Student: A phenylalanine on one of the target's helices has several binder side chains gathered around it. What surrounds it?

The target is Deinococcus 7,8-dihydroneopterin aldolase: MPGASGGPLKSRGGDVSPVSGSLGYVRGMTSRPGKVVLAGLEFHARHGVYEEELRFGARFVVDLDLEWDFTHLSDHIDATVNYALVYESVRHEVTEKHFKLIEMLAERIAARILQEHSRLARVTVRVHKPHAPIPGIFRDVYAEVIREQVGTPGQDAAQESRAG

The starting minibinder, 68 residues long, is: GRLRRAARRYLRDNVLHMRGVRRAAAREGRGEEFSDEVADNYMAYLRRYYIQFLSEEDFDEFRRLLLQ

Co-folded model of the target and the binder:
Amino acid sequence: MPGASGGPLKSRGGDVSPVSGSLGYVRGMTSRPGKVVLAGLEFHARHGVYEEELRFGARFVVDLDLEWDFTHLSDHIDATVNYALVYESVRHEVTEKHFKLIEMLAERIAARILQEHSRLARVTVRVHKPHAPIPGIFRDVYAEVIREQVGTPGQDAAQESRAG
Amino acid sequence: GRLRRAARRYLRDNVLHMRGVRRAAAREGRGEEFSDEVADNYMAYLRRYYIQFLSEEDFDEFRRLLLQ
């Protein structure tokens, strides 16, 4: 049974100290995911349905919110989502492929980033087309996609087993 | 007024972006990808969408800006 005097006092005897170069989980910390944002990635590309858009291209801007659990993160590049690799994947989808709709481009970026970075719990992608060919004056036009990792532990695996 | 100034600022940003694209192509030996004919077609495209906010003189100015 919960011993009166003997057991509890050793709980903090130096055990919360940094171990192996990482900040371990600290009791009382929230378990909500952390977030890294890549904001304002600019490209020239040819997405759209009008011939002029395909011929001339336009400026596109991409933002990404990359969300995952930081509670066991070690201070090392291999232990994180490498944003340089994310940037290159985005660049490839934007500059080397063609989509008629910016919502489709945003969807493809989100799907690719989740596929390539299994550590991510969720990605938010915003694709901006500030020079969209609309006869009006506006600050911006963008599509936003929010996607979560397939196979979240315990949830999706159980559902697929039941369905099978 | 304010609407025309906003439209000019908006279109100027677009044209400056495309000028950068044109200049980069020229530096890389691909200047023919953005010939004078392409520039005129691009300006006609912008005119189609923005003529209701701007004057002919504005479009002449932007064409000169594009080709600098």

Tutor: That is target F56, with E52 and R55 on the same helix. The site also includes strand residues H44 and R59 and a loop stretch from H131 to F138. Two binder helices lie across it. The structures and mutation effects we discuss are computed predictions, judged at the interface, rather than measurements.

Student: Take D to M at position 13 with F to R at position 53. Binder D13 grazes target R59 and H131, while F53 rests on target P135, G136 and I137. Is this mutant going to bind worse?

Tutor: Yes, it is predicted to. Neither new side chain can be placed reliably, so the contacts offer no explanation.

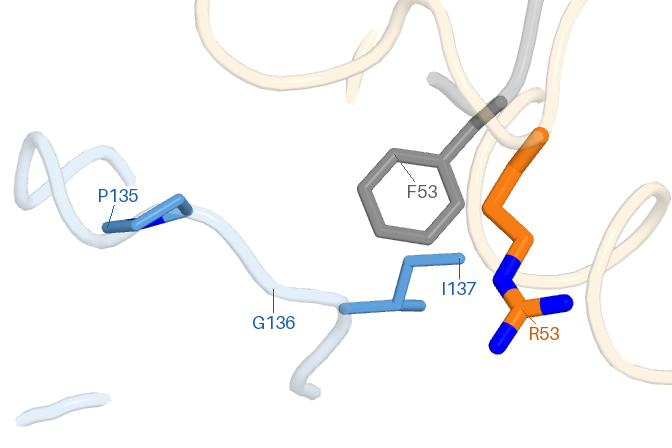
F to R at position 53 beside target P135, G136 and I137, with the old side chain gray, the new one orange and target residues blue. These views use one predicted model apiece and draw its polar contacts as dashes; a bond that most other predictions lack is treated as absent in the text.

Student: Binder Y10 lies against target F138. Is Y to S at position 10 neutral for binding?

Tutor: No, the predicted benefit is large, and this mutant becomes the parent. S10 has no stable target contact, and binder Y45 loses target P133. Perhaps the bulky tyrosine hinders the helix from settling.

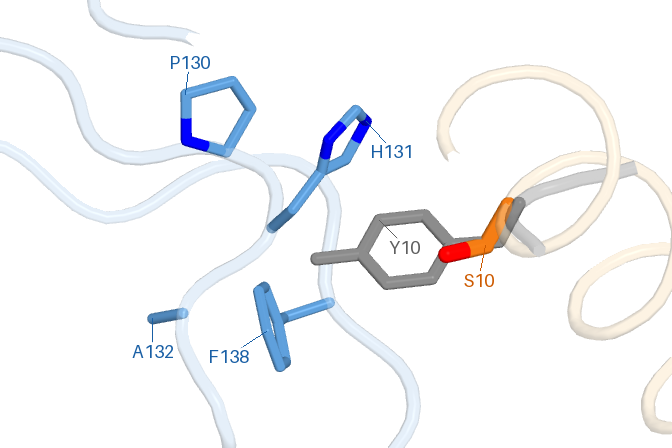
Y to S at position 10, near target H131 and F138.

Student: Binder H17 hydrogen-bonds to target H44 and touches R59; binder Y45 meets target E52 and F56. What is the expected effect of H to F at position 17 with Y to L at position 45?

Tutor: Weaker binding is expected. F17 touches target E42, H44 and R59 but cannot keep the hydrogen bond. L45 meets target Y50, E52 and P133 but leaves F56. Either loss could matter.

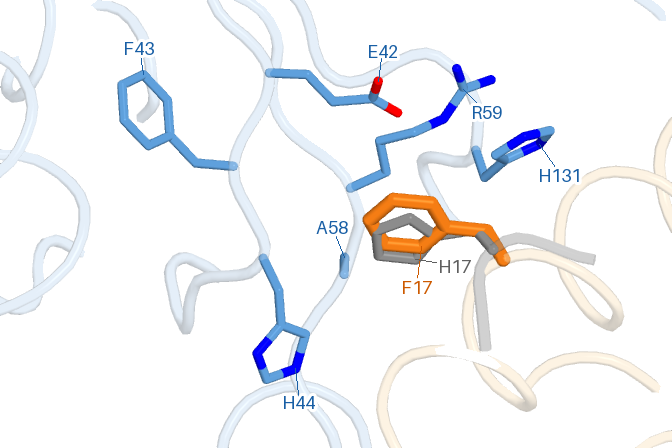
H to F at position 17, near target E42, H44 and R59.

Student: Binder N14 sits against target H131. Is N to D at position 14 worth making?

Tutor: Probably not; binding is predicted to fall. D14 still touches H131, but binder N41 loses target F56. With the shape nearly unchanged, the cost may lie in partly burying a charge.

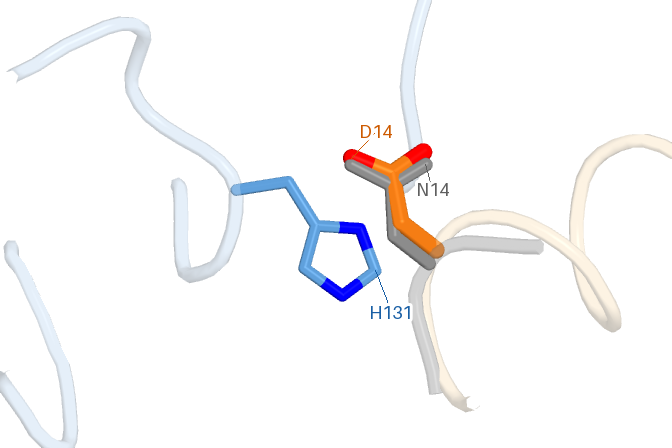
N to D at position 14, beside target H131.

Student: In this parent, D13 forms a salt bridge with target R59 and a hydrogen bond to H131, and F53 touches target G136 and I137. Does D to H at position 13 with F to Y at position 53 gain affinity?

Tutor: No, predicted affinity drops sharply. Y53 keeps both contacts, while H13 only brushes H131. Losing the aspartate's bonds is the likelier cause, though the pair doesn't separate the two mutations.

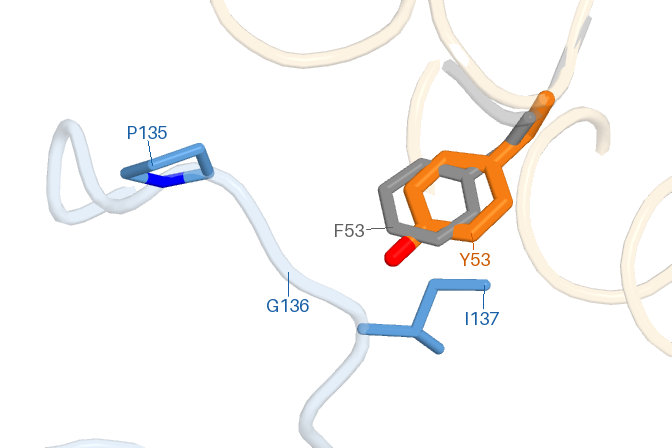
F to Y at position 53, near target P135, G136 and I137.

Student: Will the target be held less tightly after D to Y at position 13 alone, replacing that partner of target R59 and H131?

Tutor: Yes, far less tightly in the prediction. The placement of Y13 is uncertain, but a neutral ring cannot form a salt bridge, which suggests the small acidic side chain matters.

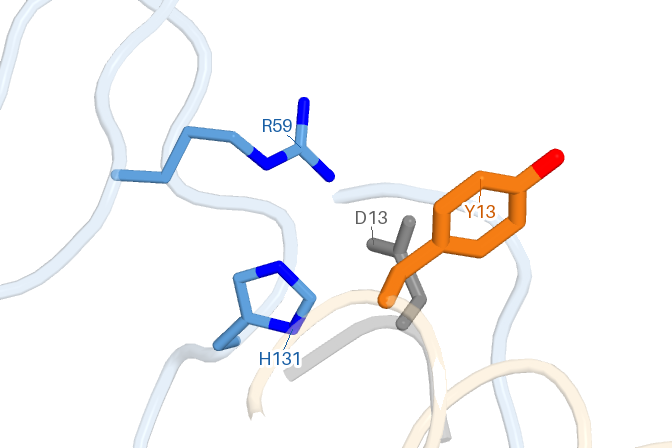
D to Y at position 13, near target R59 and H131.

Student: Consider N to H at position 14, against target H131, with F to R at position 53, against target G136 and I137. Will that bind worse?

Tutor: Yes, modelled binding is worse. H14 keeps H131 and binder H17 gains contacts, but R53 hardly reaches I137. A charged side chain probably suits this nonpolar patch poorly, though H14 may share the blame.

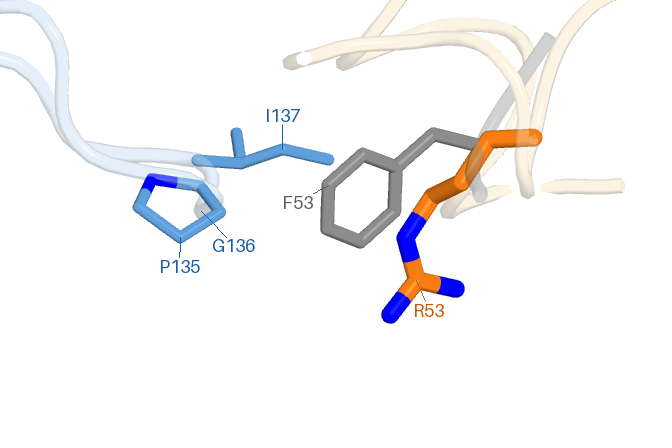
F to R at position 53, near target P135, G136 and I137.

Student: Binder V21 touches target H44, and binder N41 touches target F56. Is V to F at position 21 with N to M at position 41 neutral?

Tutor: Yes, it is predicted to be about neutral, so the parent stays. F21 keeps H44 and M41 reaches target R55 as well as F56, while binder M18 loses F56. Gains and losses may cancel.

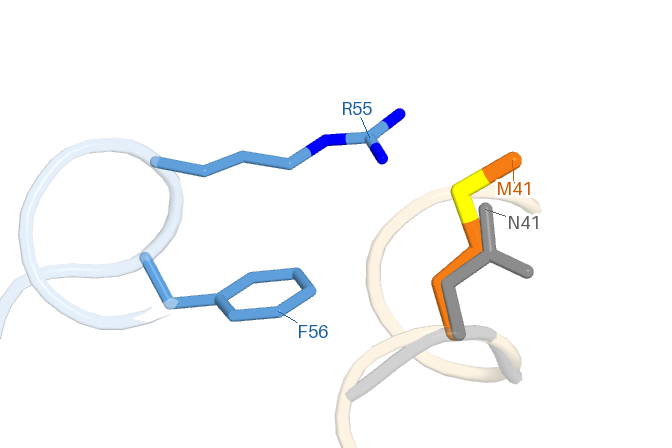
N to M at position 41, beside target R55 and F56.

Student: Briefly, what should I expect from Y to L at position 45 alone, where the tyrosine lies on target E52 and F56?

Tutor: Expect much weaker binding. L45 again trades F56 for target Y50 and P133, and binder N41 also loses F56. Leucine probably cannot replace the broad ring against that phenylalanine.

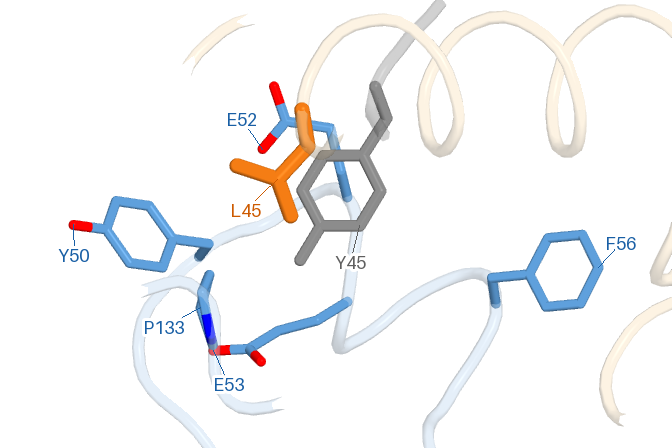
Y to L at position 45, among target Y50, E52, F56 and P133.

Student: I'm thinking about Y to I at position 45, facing the same target pair. Is it worth it?

Tutor: Probably not; a large fall in binding is predicted. I45 still touches both E52 and F56, so the contacts alone don't explain it. The tyrosine's size and flat shape may be what counts.

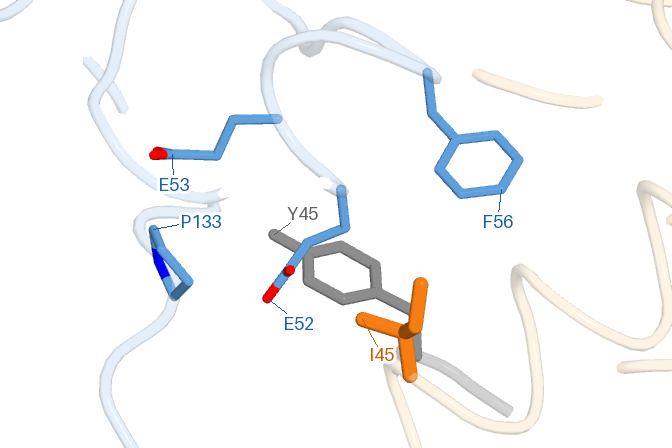
Y to I at position 45, near target E52 and F56.

Student: Binder Y49 covers target P133, I134 and P135. Does Y to A at position 49 raise affinity?

Tutor: No, it greatly reduces computed affinity. A49 only skims target I134, P135 and G136. A methyl group seems too short to cover this proline-rich loop.

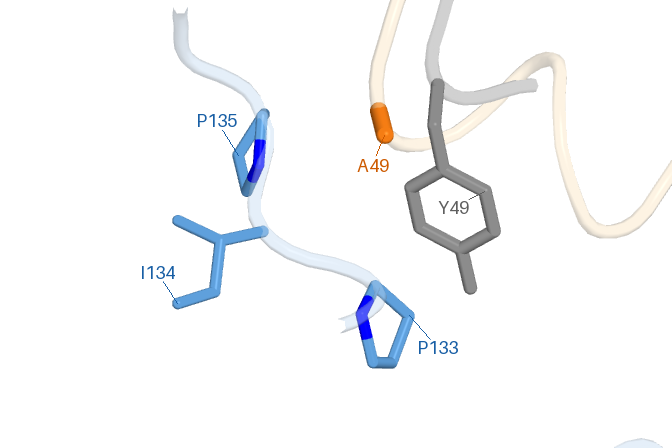
Y to A at position 49, beside target P133, I134 and P135.

Student: Binder N41 leans on target F56. Will binding be looser after N to E at position 41?

Tutor: No, it is predicted to be tighter, and this mutant becomes the parent, keeping S10. E41 forms a salt bridge with target R55, a charge pairing that neither asparagine nor methionine can offer and the likely source of the gain.

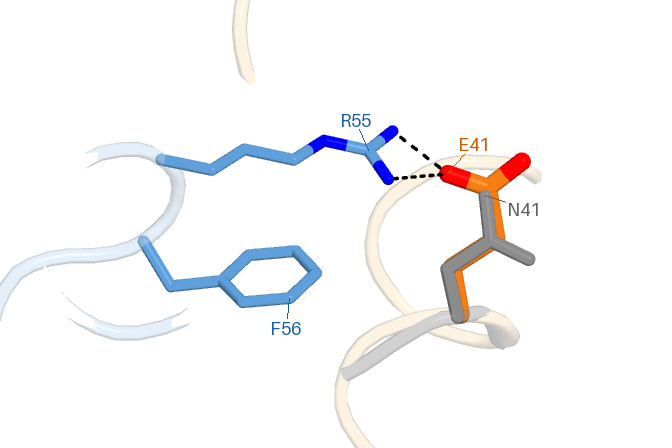
N to E at position 41, beside target R55 and F56.

Student: Binder M18 touches target H44 and F56, and Y45 still touches E52 and F56. Will M to Y at position 18 with Y to H at position 45 bind worse?

Tutor: Yes, far worse by prediction. Both new residues keep those partners, leaving the cause unclear. The smaller ring at 45 may cover them less well, or Y18 may crowd the site.

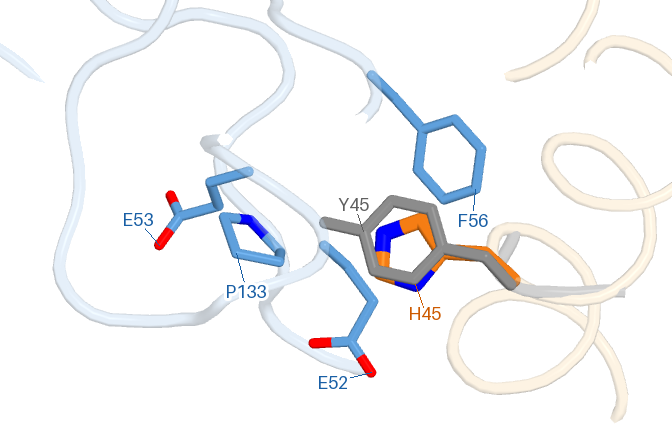
Y to H at position 45, near target E52 and F56.

Student: Is Y to G at position 45, opposite target E52 and F56, a neutral change?

Tutor: No, it is predicted to be highly detrimental. G45 scarcely meets E52, and binder D13 loses its bonds to target R59 and H131. Glycine removes the packing surface and may also loosen the helix.

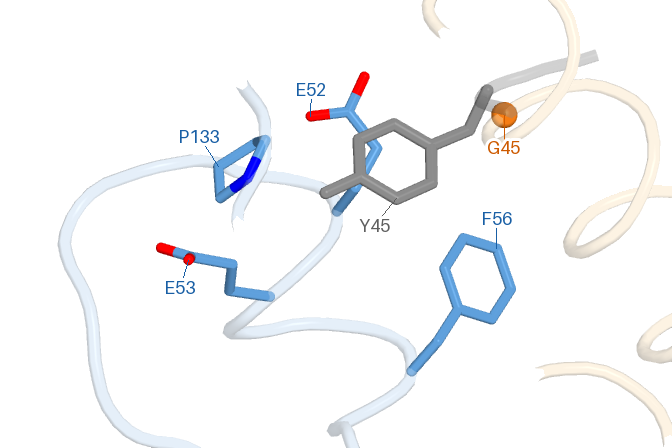
Y to G at position 45, near target E52 and F56.

Student: Binder L3 grazes target I137, and Y49 covers target P133 through P135. What is expected from L to I at position 3 with Y to N at position 49?

Tutor: Essentially no effect on binding is expected, and the parent stays. I3 makes no lasting contact, while N49 keeps the tyrosine's loop partners. Reaching the loop, which alanine hardly does, may matter more than having a ring.

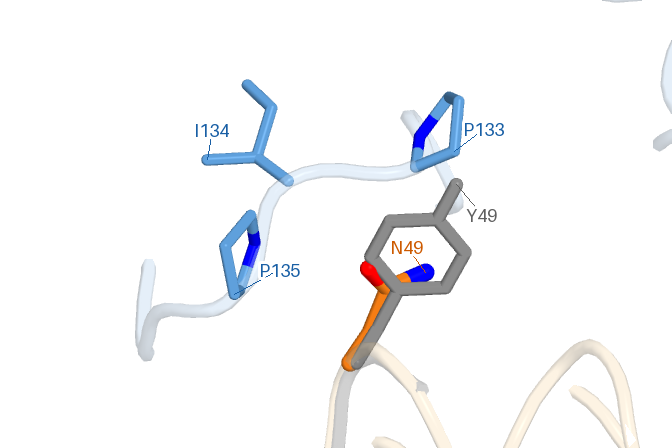
Y to N at position 49, beside target P133, I134 and P135.

Student: What about S to Q at position 10 with Y to F at position 49? Binder S10 just brushes target H131, and Y49 lies on that same loop. Worth it?

Tutor: Probably, yes. A gain in binding is predicted, and both mutations join the parent. Q10 touches target F138 and hydrogen-bonds to the backbone of G136 and F138, perhaps fitting where the stiffer tyrosine does not. F49 keeps the loop and adds target Y50. Either mutation could supply the gain.

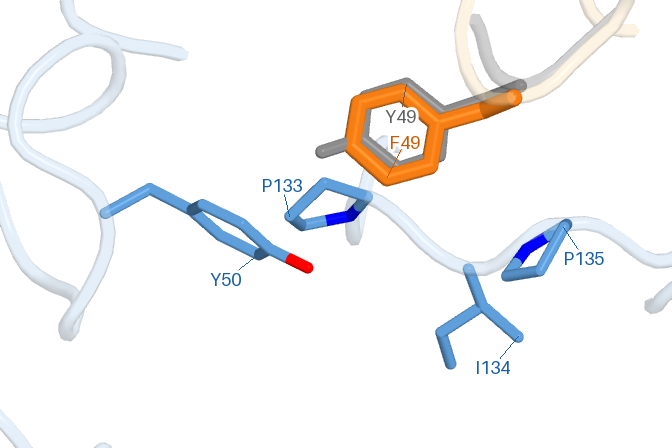
Y to F at position 49, among target Y50, P133, I134 and P135.

Student: Binder A6 lightly touches target I137, and F53 rests on target P135, G136 and I137. Does A to M at position 6 with F to V at position 53 improve affinity?

Tutor: No, modelled affinity falls. M6 settles against I137, but V53 has no stable contact, and binder Q10 and Q52 lose hydrogen bonds to the backbone of target G136 and P135, respectively. The phenylalanine may help seat this loop, though its effect isn't isolated.

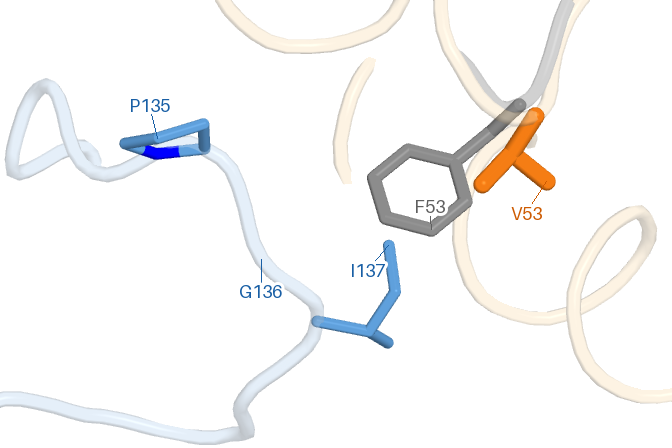
F to V at position 53, near target P135, G136 and I137.

Student: Binder N14 still sits against target H131. Will the target be bound less tightly after N to Q at position 14?

Tutor: No, about equally tightly in the prediction, so the parent stays. Q14 keeps H131; binder H17 gains a hydrogen bond to the backbone of target R59, while binder F53 loses target P135. A neutral amide of either length seems acceptable.

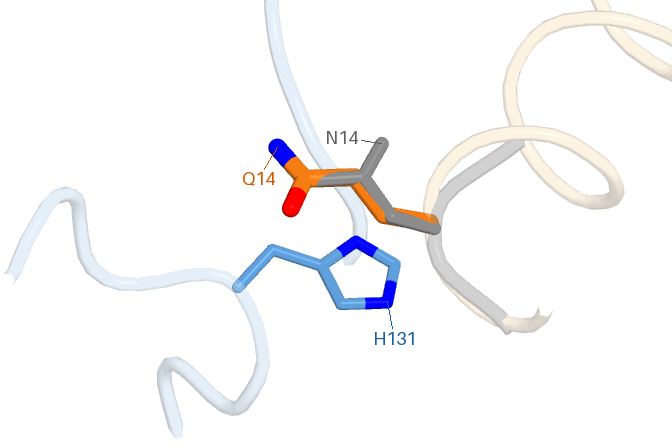
N to Q at position 14, beside target H131.

Student: Which design ranks best overall?

Tutor: The one carrying Y to Q at position 10, N to E at position 41 and Y to F at position 49. It is predicted to bind far better than the start, with a confidently modelled interface.

Its sequence is: GRLRRAARRQLRDNVLHMRGVRRAAAREGRGEEFSDEVADEYMAYLRRFYIQFLSEEDFDEFRRLLLQ

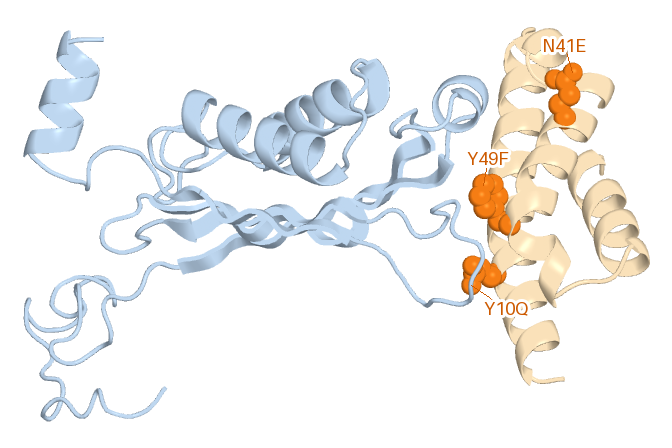
The final complex, with the target pale blue, the binder pale orange and side chains that differ from the start as orange spheres.

Student: So what does this target want from a binder?

Tutor: Around target F56, the predictions favor binder Y45, with M18, V38 and Y42 alongside. They favor acids facing the target's arginines, D13 at R59 and E41 at R55, while binder R48 pairs with target E52. Along the target loop, they favor Q10 for backbone hydrogen bonds, a neutral amide at 14, and a side chain at 49 that reaches the prolines, such as phenylalanine. Binder H17 against target H44 and binder F53 against the loop also look worth keeping, though that evidence comes from paired mutations.

The predictions disfavor tyrosine at 10, losing the acid at 13, aspartate at 14, smaller side chains at 45 and alanine at 49.